Fitting a nanobody to a charged patch on a dehydratase

A protein surface crowded with charges is comfortable in water. A binder that covers it must replace the hydrogen bonds it displaces, keep like charges apart and make use of whatever nonpolar surface lies between them. That was the problem at this site on a putative pterin-4-alpha-carbinolamine dehydratase from Planctomycetota, where a helix, a loop and a strand put acidic and basic side chains close together.

The target sequence: MNGTSANALREKSCKPCEGGTEPLERDKVEQTLAELNGWDLDEGGKMIRRKWATRDFKTAVEFVNRVADVAEQEQHHPDLHLTGYRNVTIELTTHAIDGLSENDFIVAAKIDDLPVTLKKEQG

The starting binder, a nanobody of 116 residues: QVQLQESGGGLVQAGGSLRLSCVASGRSISALYMVWFRQAPGKERKFVAAIHGGSTYYAESVKGRFTISRDNAKNTVHLQMNSLKPEDTAVYYCHSRDSEYGAAYWGKGTQVTVSS

In silico complex, binder last:
């Protein structure tokens, strides 16, 4: 039960989804999202996403590279979007099951721990 | 920078009804993912209901009995709880997520006690 805290998730490693694996139920998804900070569901409930407004273009590229390292280590790859030269959007889903798995949350929690310099607060 | 304040809890007999409110300040609730959680004594916090955009979602244990709604003009989310059972006894928390700032917020909670 407490294995869904952000710290517990960061200590886990992604596992391949076996045939017949079901997506996480909405209750579990919502309870797990509550342990993370800033990730939202899409309208279909099958993808989680988070946005960062980084300081500048180089910061955004460096952050994306760090995300890539996590994704390669875990063998679970998000969609990465760099727009407006410094805005990064990261989306996670498990295509094999057309929904969300624990792997999506493991990677999200690890991404949340990566260093990134954000633009200065403007209100 | 978002603050959430719950109200409407209390003591009610089984089979009764209560309406909880969560008033948000700092941001319009139309921009927020708004969620109710509850926590019974000695138990972990559990999802109850969510509203985001035009969609609502419910935990299986409350479907058909609870209704989440929002009043954008008053920046308030409501949880209408009907056919209450003793197992609904818990502190109910309002929770929101703010994707623009990568942040999440919790209210202080409101106690609901359902007597048999």
């Amino acid at each position: 039960m407490n294995g869904t805290s952000a710290n517990a998730l960061r200590e886990k490693s992604c596992k391949p989804c076996e045939g017949g694996t079901e997506p996480l139920e909405r209750d579990k998804v919502e309870q797990t999202l509550a342990e993370l900070n800033g990730w939202d569901l899409d309208e279909g409930g099958k993808m989680i996403r988070r946005k960062w407004a980084t300081r500048d273009f180089k910061t955004a590229v460096e952050f994306v590279n760090r995300v890539a390292d996590v994704a390669e280590q875990e063998q679970h790859h998000p969609d990465l979007h760099l727009t407006g030269y410094r805005n990064v959007t990261i989306e996670l889903t498990t295509h094999a099951i057309d929904g969300l798995s624990e792997n999506d949350f493991i990677v999200a929690a690890k991404i949340d721990d990566l260093p990134v310099t954000l633009k200065k607060e403007q209100g | 920078q978002v603050q959430l304040q719950e109200s409407g809890g209390g003591l009610v007999q089984a089979g009764g009804s209560l309406r909880l409110s969560c008033v948000a300040s700092g941001r319009s609730i139309s921009a927020l993912y708004m969620v109710w959680f509850r926590q019974a004594p000695g138990k972990e916090r559990k999802f109850v209901a969510a509203i985001h955009g035009g969609s609502t979602y419910y935990a299986e244990s409350v479907k058909g009995r609870f209704t989440i709604s929002r009043d954008n003009a008053k920046n308030t989310v409501h949880l209408q709880m009907n056919s209450l059972k003793p197992e609904d006894t818990a502190v109910y928390y309002c929770h929101s997520r703010d994707s623009e700032y990568g942040a999440a917020y919790w209210g202080k909670g409101t106690q609901v006690t359902v007597s048999s």

Every structure here was predicted, and every binding verdict computed from those structures rather than measured. Numbering runs sequentially along each chain, without an antibody scheme.

In the starting model, binder framework residues F37, F47 and W106 lay against the target helix, while Y33 in CDR1 and R97 in CDR3 converged on the target's E30. Each mutant was compared with the reference, meaning the best design up to that point. All mutations were in the binder.

Upon R97→F/S99→Y, the complex was predicted to form far less readily. R97 had made a salt bridge with target E30 and rested against L33, while S99 lay against target D40. The mutant could not be placed reliably. Phenylalanine cannot pair with a carboxylate, a plausible cause, though the bulky tyrosine may also have contributed.

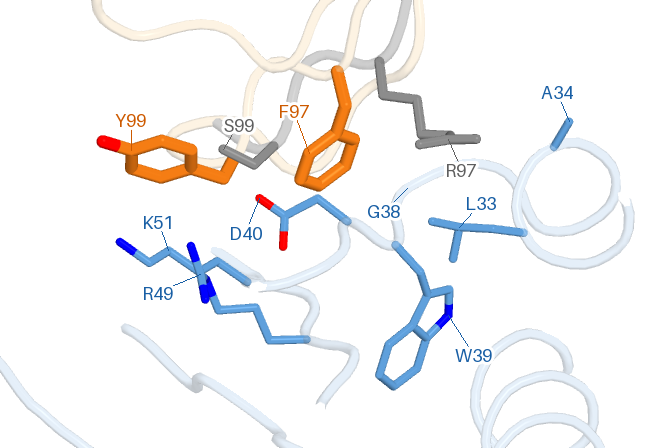
R97→F/S99→Y near target L33, D40 and R49, with old side chains in gray, new ones in orange and target residues in blue. These views use one predicted model apiece and draw its polar contacts as dashes; the text goes by what most predictions agree on, which may be fewer bonds.

Per the model, H52→Y/Y57→D/Y58→R/G102→L lowered affinity sharply. Y57 had leaned on target R26, and G102 had skimmed target N37, G38 and R50. Leucine may have crowded that spot, but with no dependable structure the cause remained open.

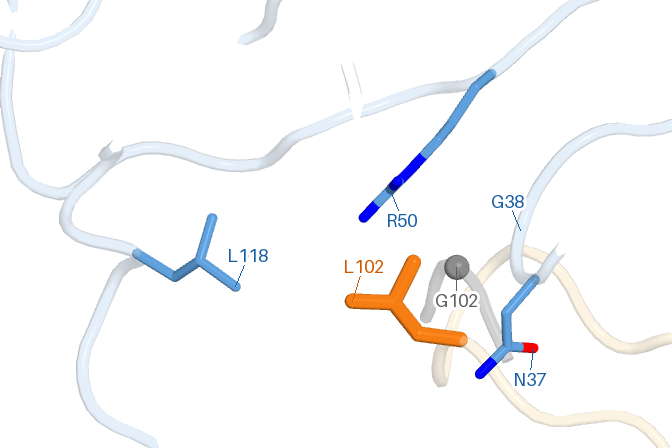
G102→L beside target N37, G38 and R50.

Predicted binding, given Y33→N/H52→V/H95→L/A103→N, dropped. Y33 had hydrogen-bonded to target R26 and E30 and covered L41, whereas the smaller asparagine bonded to target D40 instead. V52 picked up contact with target E43, but the gains apparently did not cover the losses.

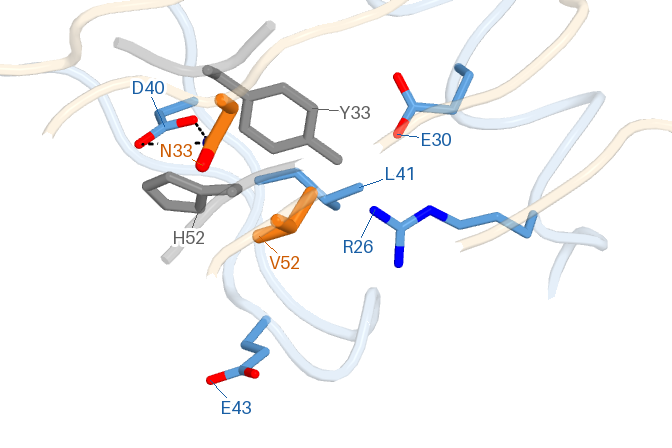
Y33→N/H52→V among target R26, E30, D40, L41 and E43.

Relative to the reference, Y33→K/G102→A weakened the modelled association. Lysine formed a salt bridge with target E30, but gave up the ring's contact with L41 and brought positive charge near target R26, which may have outweighed the new pairing. Alanine kept the glycine's glancing contacts.

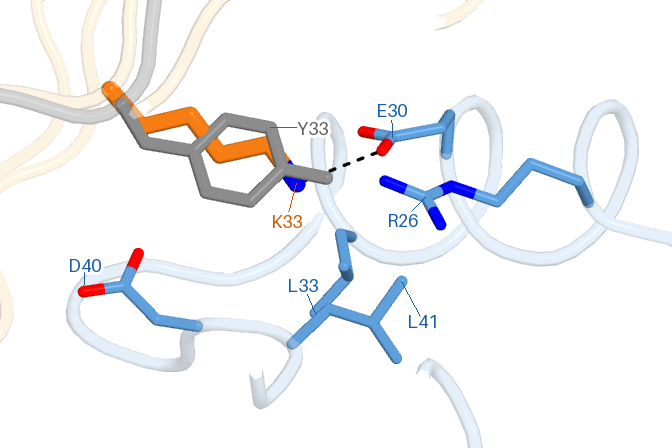
Y33→K with target R26, E30 and L41.

In models of the complex, the Y57→Q/S99→R mutant bound far less favorably than the reference. Glutamine still rested on target R26. Arginine, however, traded the serine's contact with target D40 for a position near target R49, suggesting repulsion, and binder Y33 slipped off target L41.

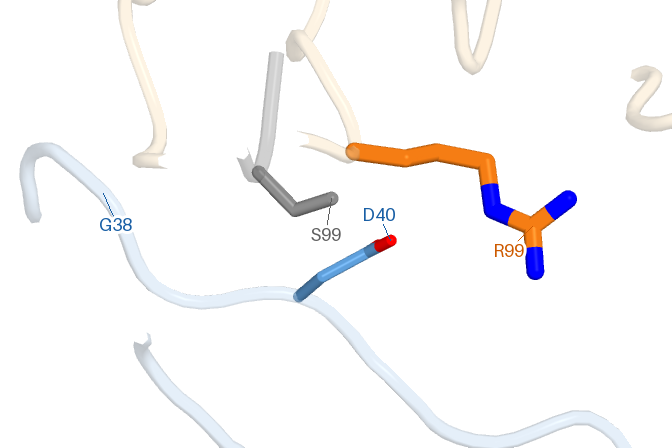
S99→R near target G38 and D40.

In the presence of Y33→K/Y101→R, computed binding appeared essentially unaffected, and the starting design remained the reference. K33 again sat near target R26, but now paired with D40 as well as E30, perhaps offsetting the repulsion. R101 only grazed target K51.

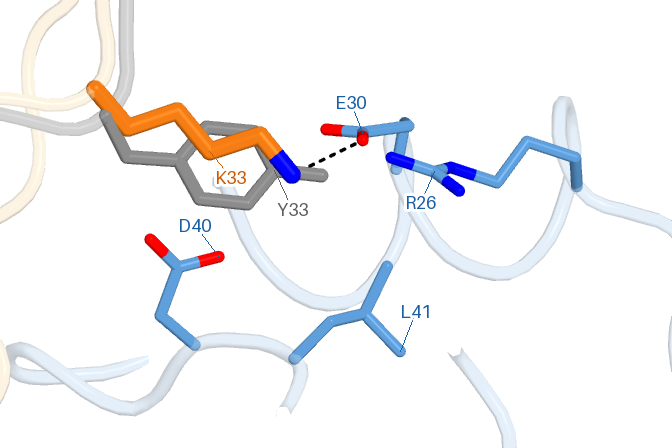
Y33→K with target R26, E30 and D40.

Upon S28→T/Y33→W/H52→Y/E100→D, the complex was predicted to form more readily, and this mutant became the reference. Tryptophan surrendered the tyrosine's hydrogen bonds but lay across target R26 and L41 and bonded to the backbone of D42. Y52 settled against target E43, where histidine had only brushed L41. Broader aromatic coverage is a reasonable explanation, since T28 made no lasting contact and D100 hardly reached target K51, but no mutation was tested alone.

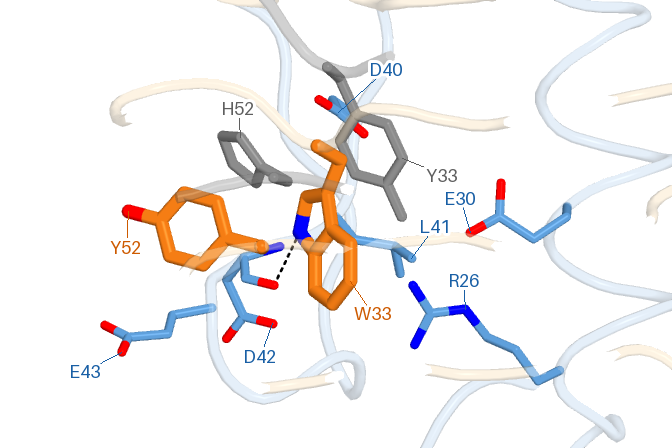
Y33→W/H52→Y with target R26, L41, D42 and E43.

Per the model, R97→M/S99→Y greatly lowered affinity. In the new reference, R97 bridged target E30 and D40, while S99 lay against target R49 and shared a backbone hydrogen bond with K51. No trustworthy arrangement emerged for the mutant. Methionine has much of arginine's length but offers those acids no polar partner.

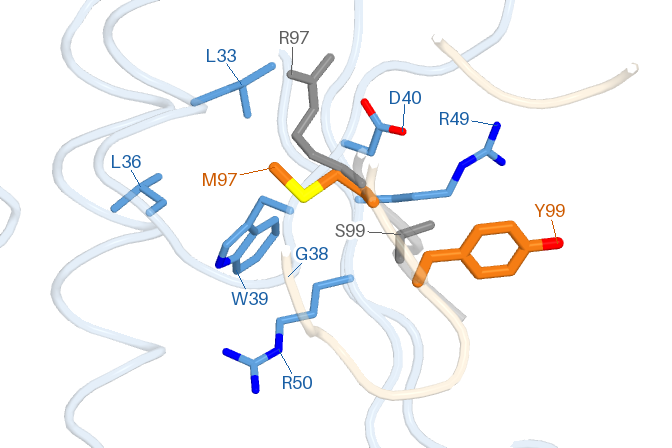
R97→M/S99→Y laid onto the reference pose, near target L33, D40 and R49.

Expected binding, given V35→L/Y57→P/R97→T/D100→E, fell steeply. V35 had touched target E30 and Y57 target R26, and the mutant's placement was too uncertain to interpret. Threonine could not reproduce the salt bridges of R97, and proline may have disturbed the CDR2 backbone.

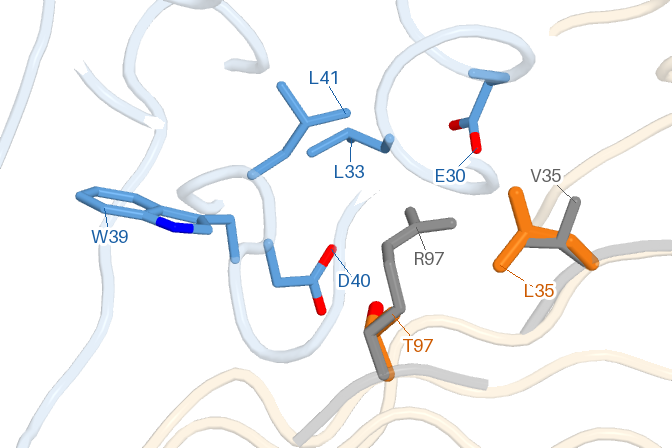
V35→L/R97→T near target E30, L33 and D40.

Relative to the reference, S99→G/G102→V greatly weakened the predicted association. G99 bonded through its backbone to target D40, abandoning the serine's contacts with R49 and K51. Valine pressed on target G38 and R50, and binder W33 switched its hydrogen bond from target D42 to L41. Added flexibility and bulk in CDR3 may have shifted the fit.

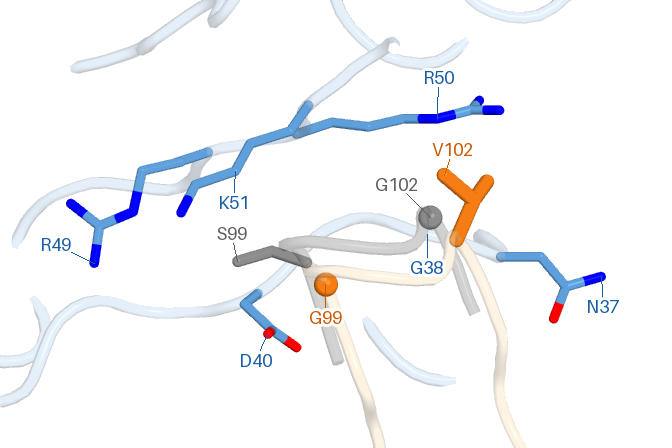
S99→G/G102→V with target G38, D40, R49, R50 and K51.

In the modelled complex, the D98→Y/D100→S mutant bound much less favorably. The aspartates had only skimmed target G38 and K51, so their direct contacts explained little. Elsewhere, binder W33, F47 and S99 lost interactions with target D42, Q31 and R49, respectively, hinting at an indirect effect through loop shape.

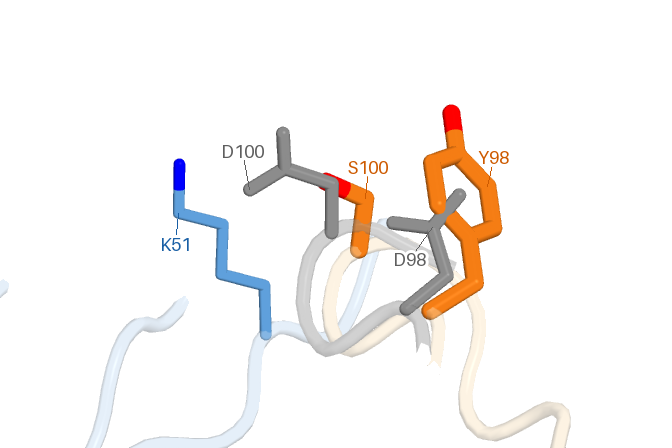
D98→Y/D100→S with target K51.

With W33→R/Y52→R present, predicted binding appeared diminished. The rings had rested on target R26, L41 and E43. Both arginines instead paired with target D40, and R33 also reached E30 while sitting near the like-charged R26. Binder R97 lost its own salt bridges, suggesting that the newcomers competed for acids that already had a partner.

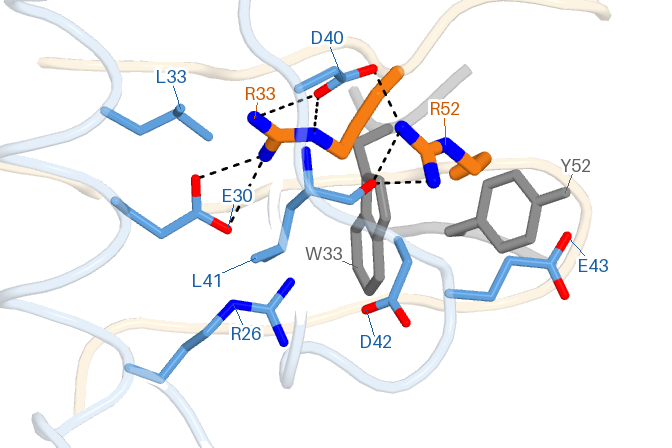
W33→R/Y52→R among target R26, E30, D40 and L41.

Upon W33→Y/Y58→D/R97→Q/D100→E, the complex was predicted to form about as readily, so the reference stood. Glutamine replaced the arginine's salt bridges with hydrogen bonds to the backbone of target L33, L36, G38 and W39. Y33 bonded to target E30, and E100 formed a salt bridge with target K51. In this company, a neutral polar residue seemed able to stand in for R97.

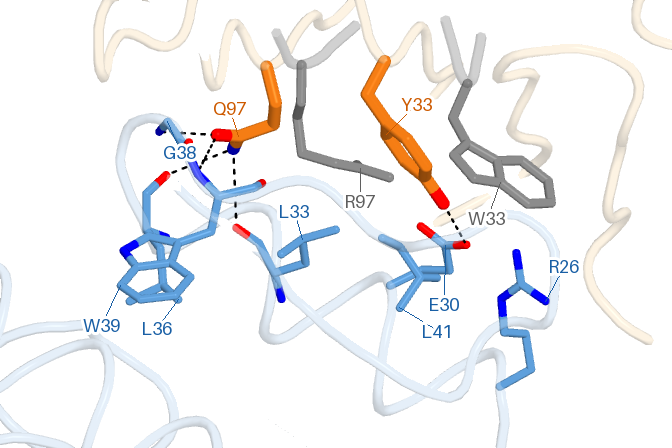
W33→Y/R97→Q with target E30, L33, L36, G38 and W39.

Per the model, L32→I/G54→S boosted affinity, and both mutations entered the reference. Neither position held a lasting contact with the target before or after, so contacts did not explain the gain. A beta-branched residue and the removal of a glycine can each restrict a loop, which might have steadied CDR1 and CDR2.

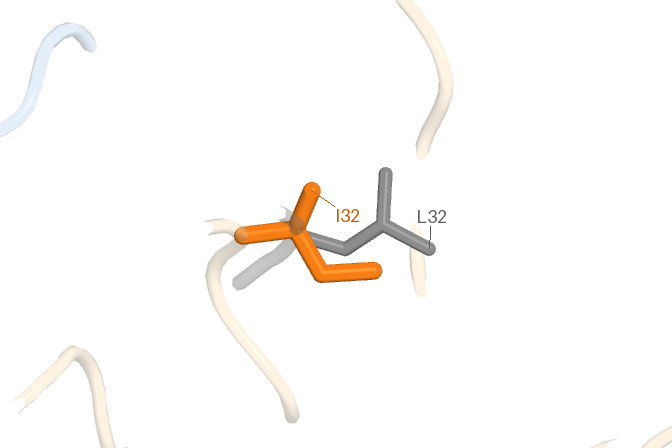
L32→I, with no target residue near enough to draw.

Computed binding, given W33→Q/R97→L/G102→L/A103→L, dropped sharply. The mutations removed the ring over target R26 and L41 and the charge between E30 and D40, while adding bulk near target G38. No reliable binding geometry was found, and any of these changes could have been responsible.

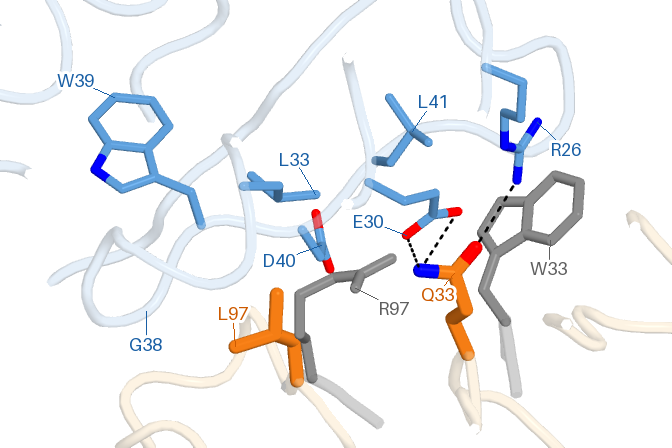
W33→Q/R97→L near target R26, E30, D40 and L41.

Relative to the reference, A50→K/Y52→H/D100→L/G102→N severely weakened the modelled association. Y52 had been hydrogen-bonded to target E43, while A50 sat at the fringe of target R26 and E30, and D100 and G102 lightly touched target K51. The mutant found no convincing pose, possibly because lysine and asparagine lacked room.

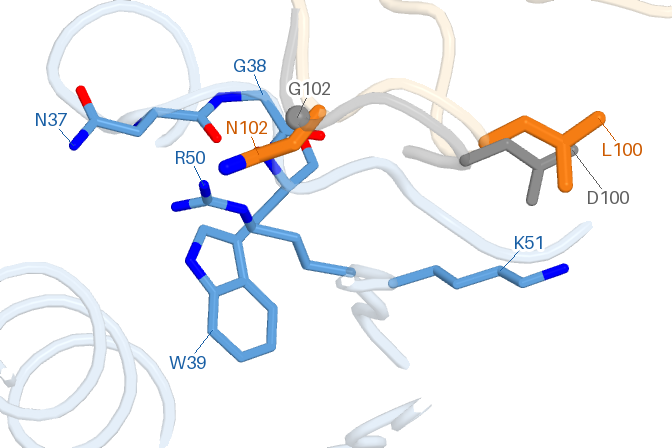
D100→L/G102→N laid onto the reference pose, near target N37, G38, R50 and K51.

In the computed complex, the T28→S/I32→L/W33→Y/Y101→R mutant bound far less favorably. Y33 regained hydrogen bonds to target R26 and E30 but lacked the tryptophan's bond to the D42 backbone. Binder V35 and F47 also lost packing against the helix. The other mutated positions had no persistent contacts, though undoing the changes at 28 and 32 may have mattered indirectly.

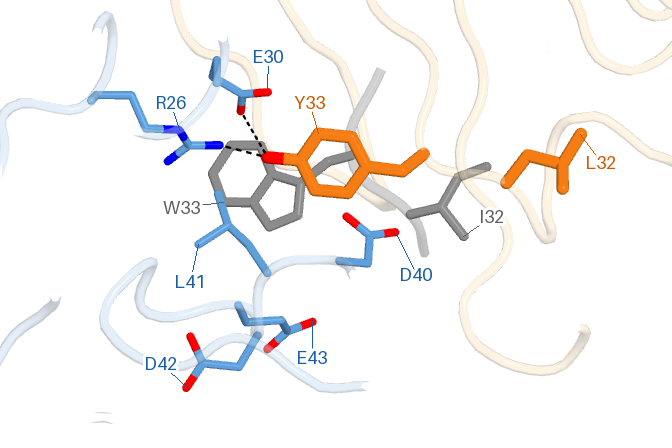
I32→L/W33→Y with target R26, E30, L41 and D42.

In the presence of R97→Y/D100→W, predicted binding appeared greatly diminished. Tyrosine removed the charge that had paired with target E30 and D40, and tryptophan put a large ring where aspartate had grazed target K51. The mutant's position was unresolved, so lost pairing and crowding were only plausible causes.

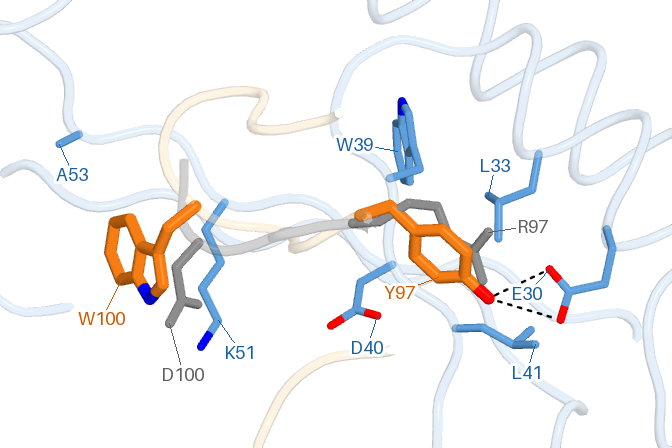
R97→Y/D100→W near target E30, D40 and K51.

Upon Y57→H/Y101→R, the complex was predicted to form more readily, making this mutant the reference. Histidine kept the tyrosine's contact with target R26 and added a hydrogen bond, as a neutral imidazole can by accepting one from arginine. R101 merely brushed target E121. Histidine therefore seemed the likelier contributor, although it was never tested alone.

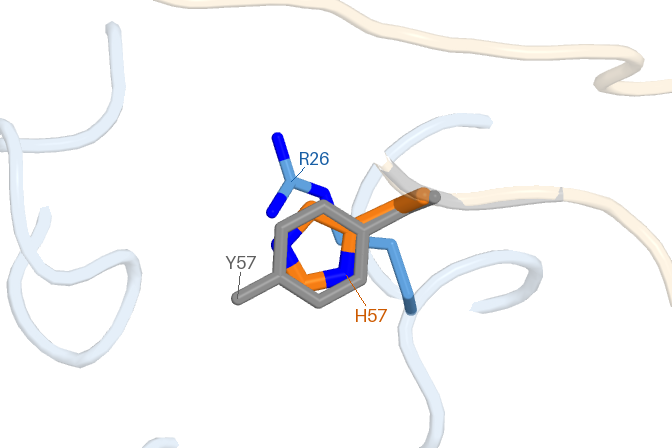
Y57→H beside target R26.

That mutant was the best design overall, with far better predicted binding than the start and a confidently modelled interface. It carried S28→T/L32→I/Y33→W/H52→Y/G54→S/Y57→H/E100→D/Y101→R.

The final sequence: QVQLQESGGGLVQAGGSLRLSCVASGRTISAIWMVWFRQAPGKERKFVAAIYGSSTHYAESVKGRFTISRDNAKNTVHLQMNSLKPEDTAVYYCHSRDSDRGAAYWGKGTQVTVSS

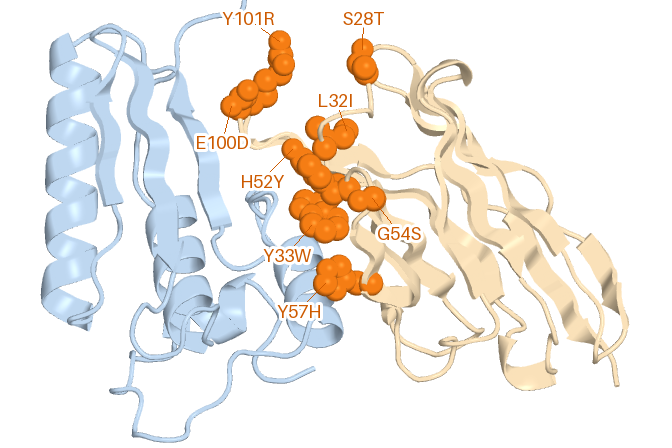
The whole final complex, with the target in pale blue, the binder in pale orange and side chains changed from the start as orange spheres.

The predictions favored a binder that covered this site with rings and placed its charges selectively. Binder V35, F37, F47 and W106 supplied a nonpolar face for the target helix, though the framework aromatics were never varied. The preferred combination added tryptophan at 33 over target R26 and L41, tyrosine at 52 against target E43, and histidine at 57 as a ring that could also hydrogen-bond to R26. Isoleucine at 32 and serine at 54 helped as a pair without any steady contact.

In CDR3, the predictions favored a long hydrogen-bond donor at 97: arginine between target E30 and D40 or, with suitable accompanying mutations, glutamine against the target backbone. They also favored keeping serine at 99 beside the target strand, glycine at 102, and acidic residues at 98 and 100.

The changes to avoid were hydrophobic, aromatic or short side chains at 97, bulk at 99 or 102, and extra positive charges that approached target R26 or R49 without compensation or competed with binder R97. Because every mutant combined mutations, these predicted preferences are firmer for the combinations than for any single residue.